# Exploring swaps in a nanobody against ureidoglycolate hydrolase

The target is ureidoglycolate hydrolase from Alphaproteobacteria.

Target sequence: MTSGHGIEIETLTPEAFAPFGRVFHPHEIPDFDLPTKSVHRFPWQCDGPLILQLISFKPQPFKVHKIERHFHVTESRMHIGGSPTVIVVSEPAEEVPTPAKLRAFRLDRQGIMFKLGTWHAVDAYPLGNEPGLFLFLSDKETQSELFDNPVAEPKRSIIRTYDENPPEILVD

Starting nanobody (VHH), numbered sequentially along the chain: EVQLVESGGGLVQTGDSLRLSCAASGSMDGVELMAWFRQAPGKQRELVARVTSGGDIWYADFAKVRFTISRDTAKQTVYLQMSSLRPEDTAVYYCAVRKWDLAYWGQGTQVTVSS

The predicted pose of the binder on its target:
Amino acid sequence: MTSGHGIEIETLTPEAFAPFGRVFHPHEIPDFDLPTKSVHRFPWQCDGPLILQLISFKPQPFKVHKIERHFHVTESRMHIGGSPTVIVVSEPAEEVPTPAKLRAFRLDRQGIMFKLGTWHAVDAYPLGNEPGLFLFLSDKETQSELFDNPVAEPKRSIIRTYDENPPEILVD
Amino acid sequence: EVQLVESGGGLVQTGDSLRLSCAASGSMDGVELMAWFRQAPGKQRELVARVTSGGDIWYADFAKVRFTISRDTAKQTVYLQMSSLRPEDTAVYYCAVRKWDLAYWGQGTQVTVSS
């Protein structure tokens, strides 16, 4: 018997994801219901210039090394190709989530929008040999602090590392 | 959790006016919109009007001229003022609230418009 603690992968539904954000799924109550289309809005919060990125998450070990949260954008991710891919999240909170508070969701041609402050793994974890391809919507200043001009103490995000025993995602 | 109770339905004549009320109980934090739907016998439920938390209003084409949606935030109540009623407005009218990705529905109130 394994004695380790691991994160089980859940099916992505609006109900299950609600503590962390929203799933891009048609609302039961659309914002507009026109003769040829229904419109379903997901208000996006962002206090600066937008950046739309395409991110290819490479296959990697199912271990969560770094977790982060953002305060200036309700970051959105839409899986559009490649392997179905797992994301890891925890509720907005001041404290770094213990491994027991981490939840994992499988995305396959599905998208989400995080609440402000939702903890999420820096990486995403493809379930196959191909990378997971994501349309990724964020703000320029948050991405600049993390990638373009990385800083030791980001002002728009908090980043934390699981050093000794990174939480594991249970696959199969 | 939000619970919704509609009132104000009834039997009226063509040309009459009627005001529907929907009282919400529970927390309205996170509510994005409140709406009225209707369902006539043998038809699918259809959106009549909705008002967002920011106060933006939308009406279906059949409702634009004759119906008015309004909201009393202090009472957690949404209204549908219907005027110049016609027999084709006969339906069960449902109040609904969208709170994040979850929808909450009332039991409905019958409106019957006789010729």

All structures and binding outcomes here are computed predictions, not measurements.

## 1. R50I

Is the binder swap R50I, in CDR2, expected to enhance or reduce affinity?

Prediction: Reduce it, relative to the reference, meaning the best design so far (here, the starting nanobody).

The binder's R50 hydrogen-bonds to the backbone of target D31, which an isoleucine side chain cannot do. The variant has no reliable modelled pose, so blaming that bond is only an inference. R50 stays.

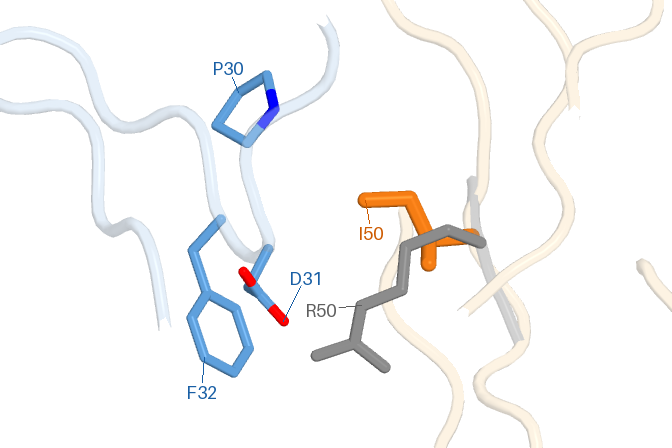
R50I near target P30, D31 and F32, with the old side chain gray, the new one orange and target residues blue. Only one of the repeated predictions is pictured each time, with dashes for its possible hydrogen bonds; the discussion ignores those that don't recur across predictions.

## 2. A96N

Is predicted binding diminished in the A96N variant?

Prediction: Yes, greatly diminished.

A96, at the base of the binder's CDR3, rests against target I29, as do binder L33 and F37. The variant cannot be placed with confidence, but a larger, polar side chain probably fits this hydrophobic cluster poorly. The swap is dropped.

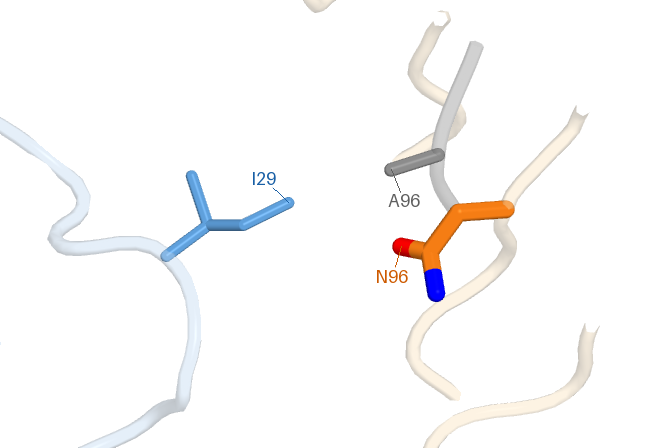
A96N beside target I29.

## 3. A103S

Is the target predicted to be bound less tightly after A103S?

Prediction: No, about equally tightly.

In CDR3, the binder's A103 lies against target loop residues E28 and I29. Serine adds a hydroxyl and touches only E28, suggesting that the I29 contact from this position is dispensable. With no gain, the reference keeps alanine.

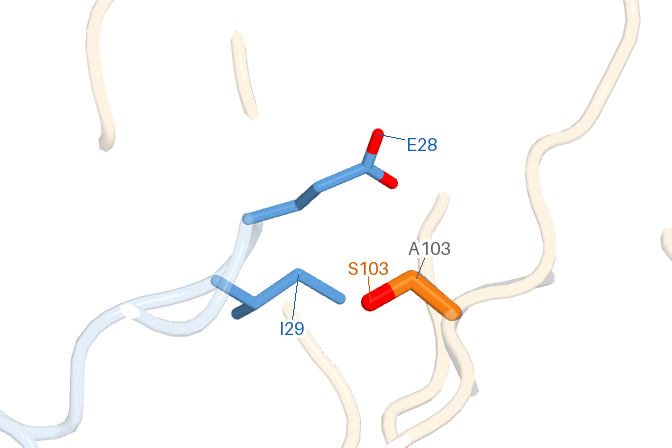
A103S beside target E28 and I29.

## 4. D101K

Is the D101K variant expected to bind more tightly than the reference?

Prediction: No, far less tightly.

The binder's D101, in CDR3, lies against target R22, forms a salt bridge with it and hydrogen-bonds to the backbone of target V23. Lysine reverses the charge, so repulsion from R22 is plausible, although no dependable pose is available to confirm it. The reference is unchanged.

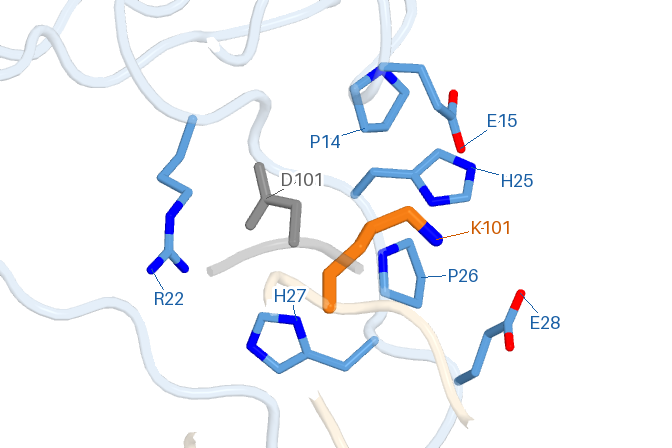
D101K among target residues including E15, R22, H27 and E28.

## 5. L102Y

How does the L102Y variant stack up against the reference on predicted binding?

Prediction: Ahead of it.

Leucine at this CDR3 position simply rests on E15, in a target helix. Tyrosine keeps that contact, hydrogen-bonds to the side chain and backbone of E15, and reaches target E28. Nearby, binder D101 gains hydrogen bonds to target H27 and E28, and binder A103 to E28.

Binder A96 and D101 stop packing against target I29 and R22, respectively, while binder R98 no longer sits near the like-charged R22. The richer polar network probably outweighs the lost packing. This variant becomes the reference.

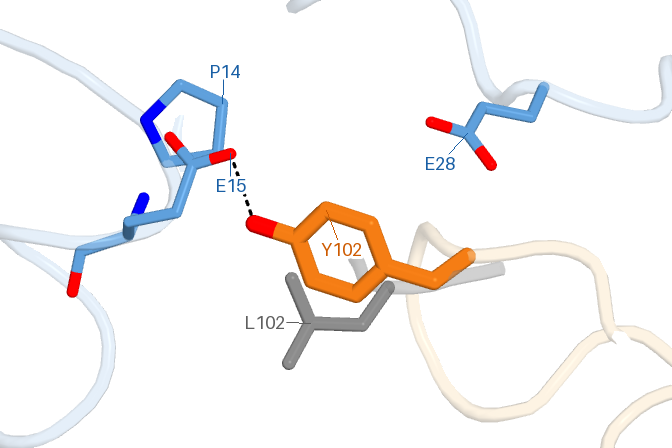
L102Y near target P14, E15 and E28.

## 6. W100G

Is W100G expected to be affinity-enhancing or affinity-reducing?

Prediction: Neither.

The binder's W100, in CDR3, leans on target R22 and hydrogen-bonds to it through its own backbone. Glycine preserves that bond but loses the packing, and binder Y102 loses its bond to the target E15 backbone. The large ring seems to add little in this setting. The reference keeps W100.

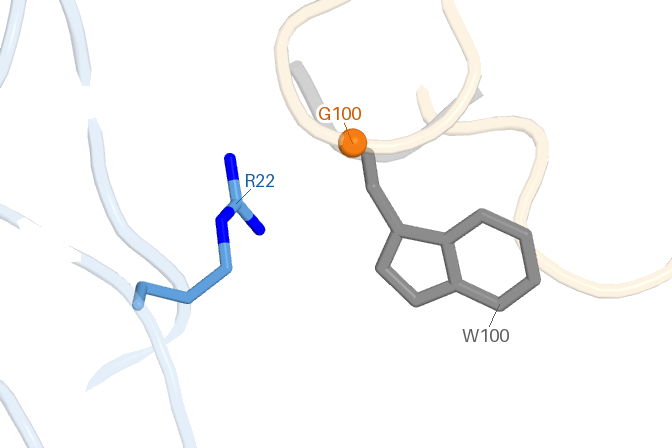
W100G beside target R22.

## 7. Y102R

Is modelled binding diminished in the Y102R variant?

Prediction: No, it is essentially unchanged.

Arginine still touches target E15 and replaces the tyrosine's hydrogen bonds with salt bridges to target E15 and E28. This acidic patch appears to accept either a neutral hydrogen-bond donor or a positive charge. Y102 stays.

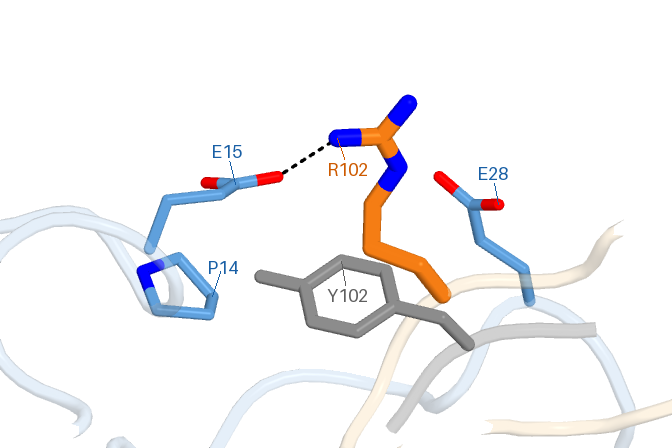
Y102R near target P14, E15 and E28.

## 8. R50G

Is the target expected to be bound less tightly after R50G?

Prediction: Yes, less tightly.

Glycine gives up the arginine's hydrogen bond to the target D31 backbone and makes no lasting contact. Binder Y102 also loses its bond to the target E15 backbone. Since both isoleucine and glycine fall short, the long, hydrogen-bonding side chain likely matters. R50 is retained.

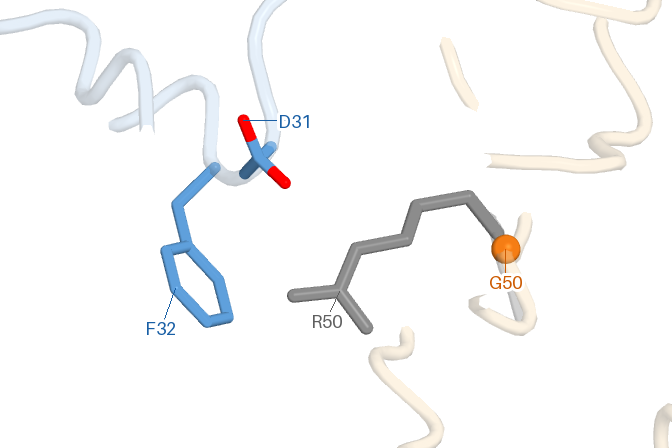
R50G near target D31 and F32.

## 9. A103N

Is the A103N variant predicted to bind more tightly than the reference?

Prediction: No, less tightly.

Alanine touches target I29 and bonds to target E28 through its backbone. Asparagine touches both and also hydrogen-bonds to E28, but its neighbours change. Binder D101 loses its bonds to target H27 and E28, and binder R98 stops packing on I29 and sits near the like-charged target R22.

Added contacts from binder A96 to target I29 and binder W100 to target K115 apparently do not compensate. Alanine stays.

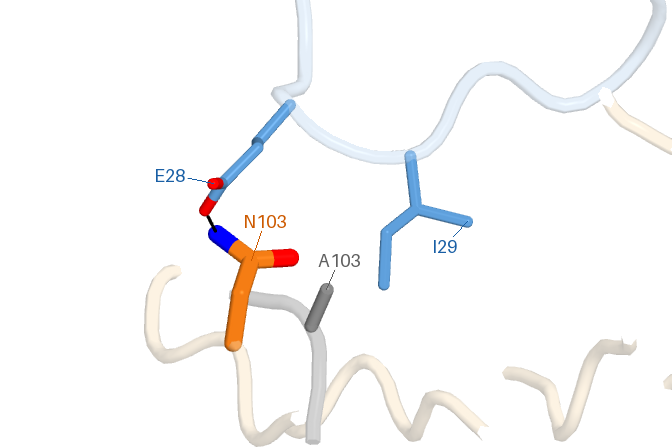
A103N beside target E28 and I29.

## 10. D101P

How does the D101P variant compare with the reference on computed binding?

Prediction: Ahead of it.

Proline gives up the aspartate's salt bridge to target R22 and hydrogen bonds to target H27 and E28. It settles instead against the target's helical P14, E15 and A18. Binder A96 and A103 gain packing on target I29 and E28, respectively, while binder W100, Y102 and A103 lose hydrogen bonds involving backbone atoms.

A nonpolar fit against the helix, perhaps with a stiffer CDR3, seems worth more than those polar links. The reference now carries L102Y and D101P.

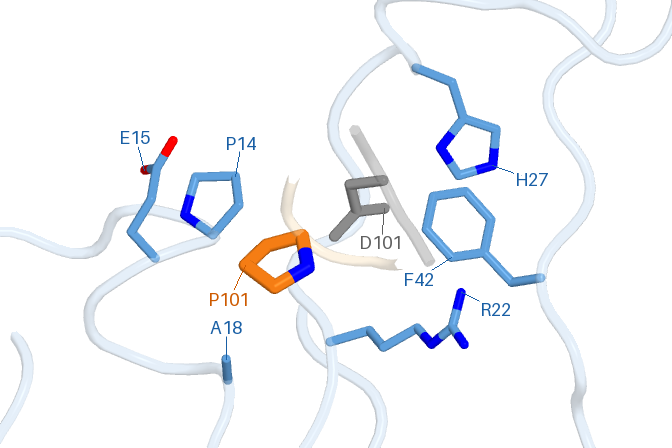
D101P among target residues including P14, E15, A18 and R22.

## 11. W100Y

Is W100Y expected to enhance or reduce affinity?

Prediction: Enhance it.

With proline next door, the binder's W100 touches target P14, R22, H27 and F42. Tyrosine keeps only the R22 and H27 contacts but adds a hydrogen bond to the backbone of target V23. A ring tipped with a hydroxyl may suit this strand better than a broader one. W100Y joins the reference.

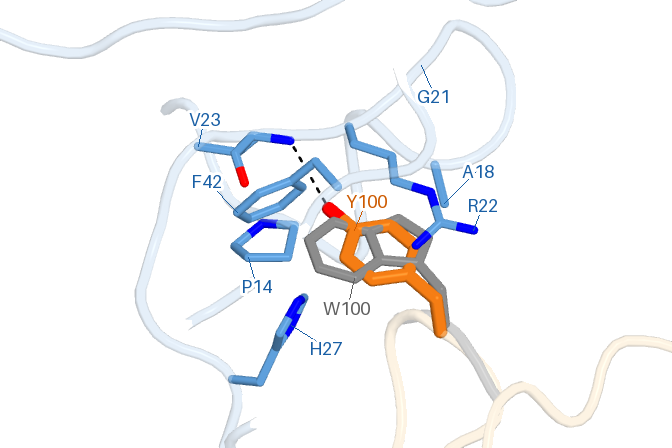
W100Y among target residues including R22, V23, H27 and F42.

## 12. A103S

Is predicted binding diminished when A103S is made in the current reference?

Prediction: No, it is about the same.

This time serine keeps the alanine's contacts with both target E28 and I29. Binder R98 loses packing on I29, and binder W105 on E28, at no evident cost. Small side chains seem to be tolerated here, and A103 stays.

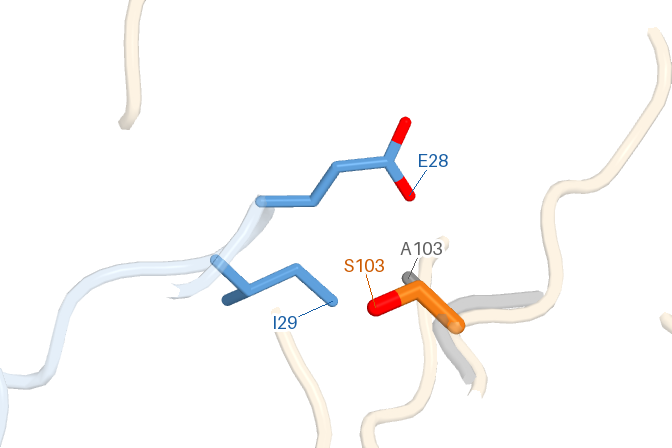
A103S next to target E28 and I29.

## 13. R98Y

Is the target predicted to be held less tightly after R98Y?

Prediction: Yes, far less tightly.

The binder's R98, in CDR3, lies along target H27 and I29, hydrogen-bonds to the I29 backbone and forms a salt bridge with target D31. Tyrosine keeps the packing and bonds to H27, but loses the backbone bond and salt bridge.

The pose also shifts: binder A96 and Y100 come away from target I29 and H27, respectively, and binder W105 loses its hydrogen bond to target E28. Arginine probably anchors the loop, and it is kept.

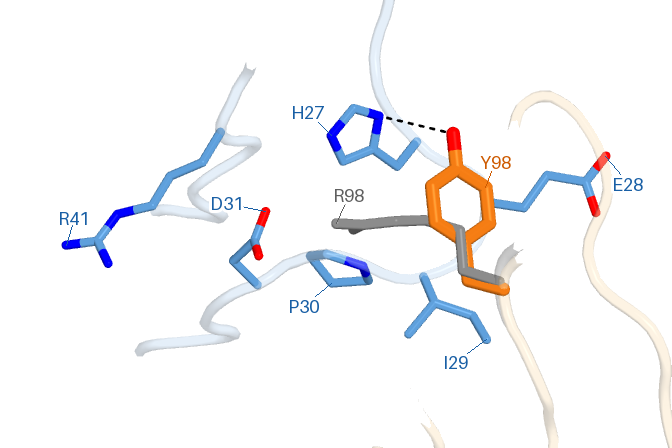
R98Y among target residues including H27, I29 and D31.

## 14. Y100N

Is the Y100N variant expected to bind more tightly than the reference?

Prediction: No, less tightly.

Asparagine still touches target R22 but lacks the tyrosine's contact with target H27 and its bond to the V23 backbone. Binder A96 also loses contact with target I29. Although polar, asparagine is probably too short to span the site. Y100 stays.

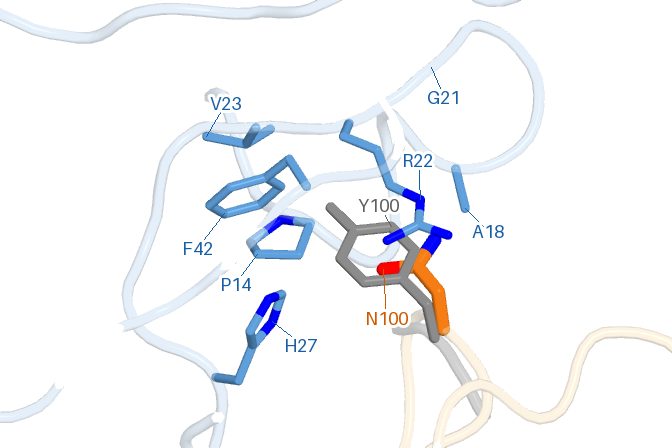
Y100N among target residues including R22, V23 and H27.

## 15. W58L

How does the W58L variant stack up against the reference on modelled binding?

Prediction: Far behind it.

In CDR2, the binder's W58 covers target strand residues F32 and D33. Leucine reaches only D33, and binder framework residue L47 loses its own contact with D33. The broad aromatic face against F32 appears hard to replace with a smaller aliphatic group. W58 remains.

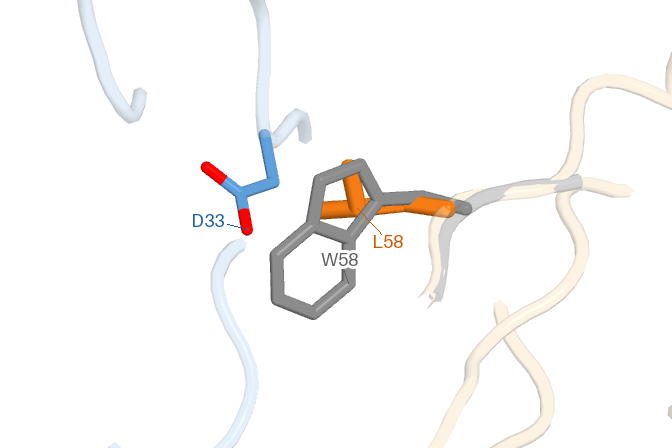
W58L beside target D33, with the old binder laid onto the new pose.

## 16. Y100D

Is Y100D expected to be affinity-enhancing or affinity-reducing?

Prediction: Strongly reducing.

Tyrosine engages target R22, V23 and H27, whereas aspartate holds no stable contact, even with the positive R22. A short, charged group may pay for shedding water without finding a partner. The swap is discarded.

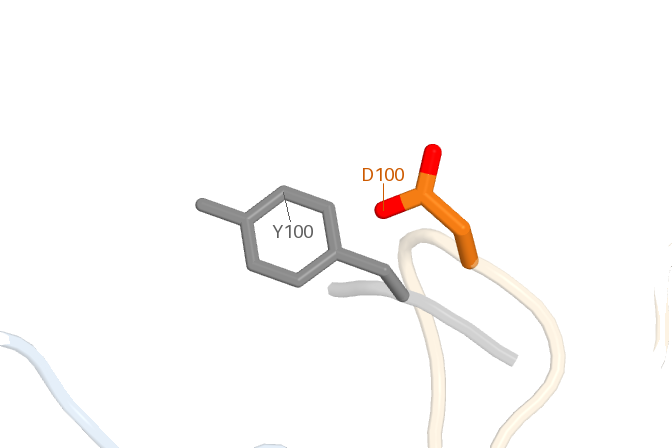
Y100D, with the old binder laid onto the new pose and no target residue near enough to draw.

## 17. Y100E

Is predicted binding diminished in the Y100E variant?

Prediction: Yes, sharply diminished.

The longer acid touches target R22 but forms no salt bridge, and the tyrosine's links to target H27 and V23 are gone. Binder W105 gains a contact with target I29. Both acids fare worse than asparagine, suggesting an extra cost for unpaired charge. The reference stands.

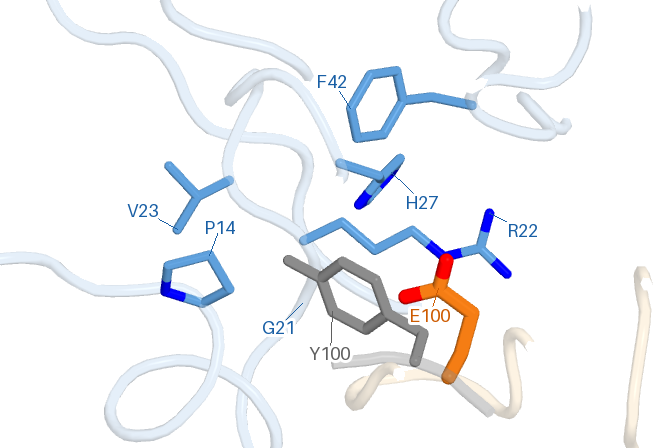
Y100E among target residues including R22, V23 and H27.

## 18. Y100L

Is the target expected to be bound less tightly after Y100L?

Prediction: Yes, much less tightly.

Leucine preserves packing on target R22 and H27 but loses the hydrogen bond to the target V23 backbone, pointing to a role for the tyrosine's hydroxyl and flat ring. The contacts do not explain why leucine costs more than asparagine. Y100 is kept.

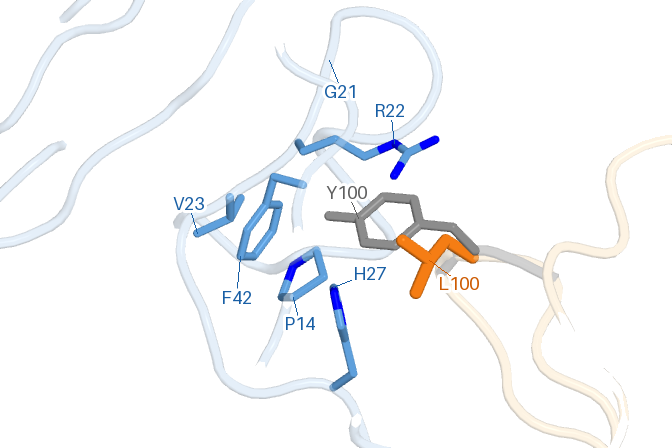
Y100L among target residues including R22, V23 and H27.

## What does this target want from a binder?

The best design carries W100Y, D101P and L102Y. It is predicted to bind far better than the starting nanobody, with a confidently modelled interface.

Final sequence: EVQLVESGGGLVQTGDSLRLSCAASGSMDGVELMAWFRQAPGKQRELVARVTSGGDIWYADFAKVRFTISRDTAKQTVYLQMSSLRPEDTAVYYCAVRKYPYAYWGQGTQVTVSS

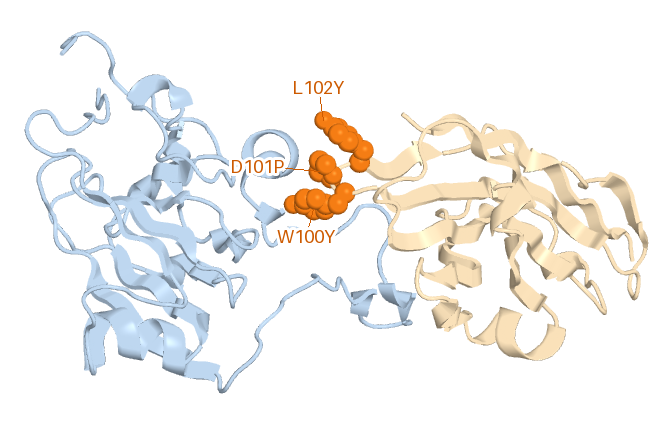
The final complex, with the target pale blue, the binder pale orange and side chains that differ from the start as orange spheres.

The predictions favor a binder that holds the target's H27 to D33 stretch with arginine at 98 for the D31 salt bridge, arginine at 50 for the D31 backbone, and tryptophan at 58 over F32 and D33. Around target I29 they favor small binder residues: alanine at 96, and alanine or serine at 103. Binder E32, L33, F37, L47 and W105 also make contact, but no variant tests them.

In the middle of CDR3, the predictions favor tyrosine at 100 to reach the target V23 backbone, proline at 101 against the target helix, and tyrosine at 102 beside target E15. These preferences may depend on one another: glycine matches tryptophan at 100, and arginine matches tyrosine at 102, but both are tested only alongside D101.

The swaps predicted to weaken binding, and so to avoid, are asparagine at 96 or 103, lysine at 101, tyrosine at 98, leucine at 58, isoleucine or glycine at 50, and an acid, leucine or asparagine in place of Y100.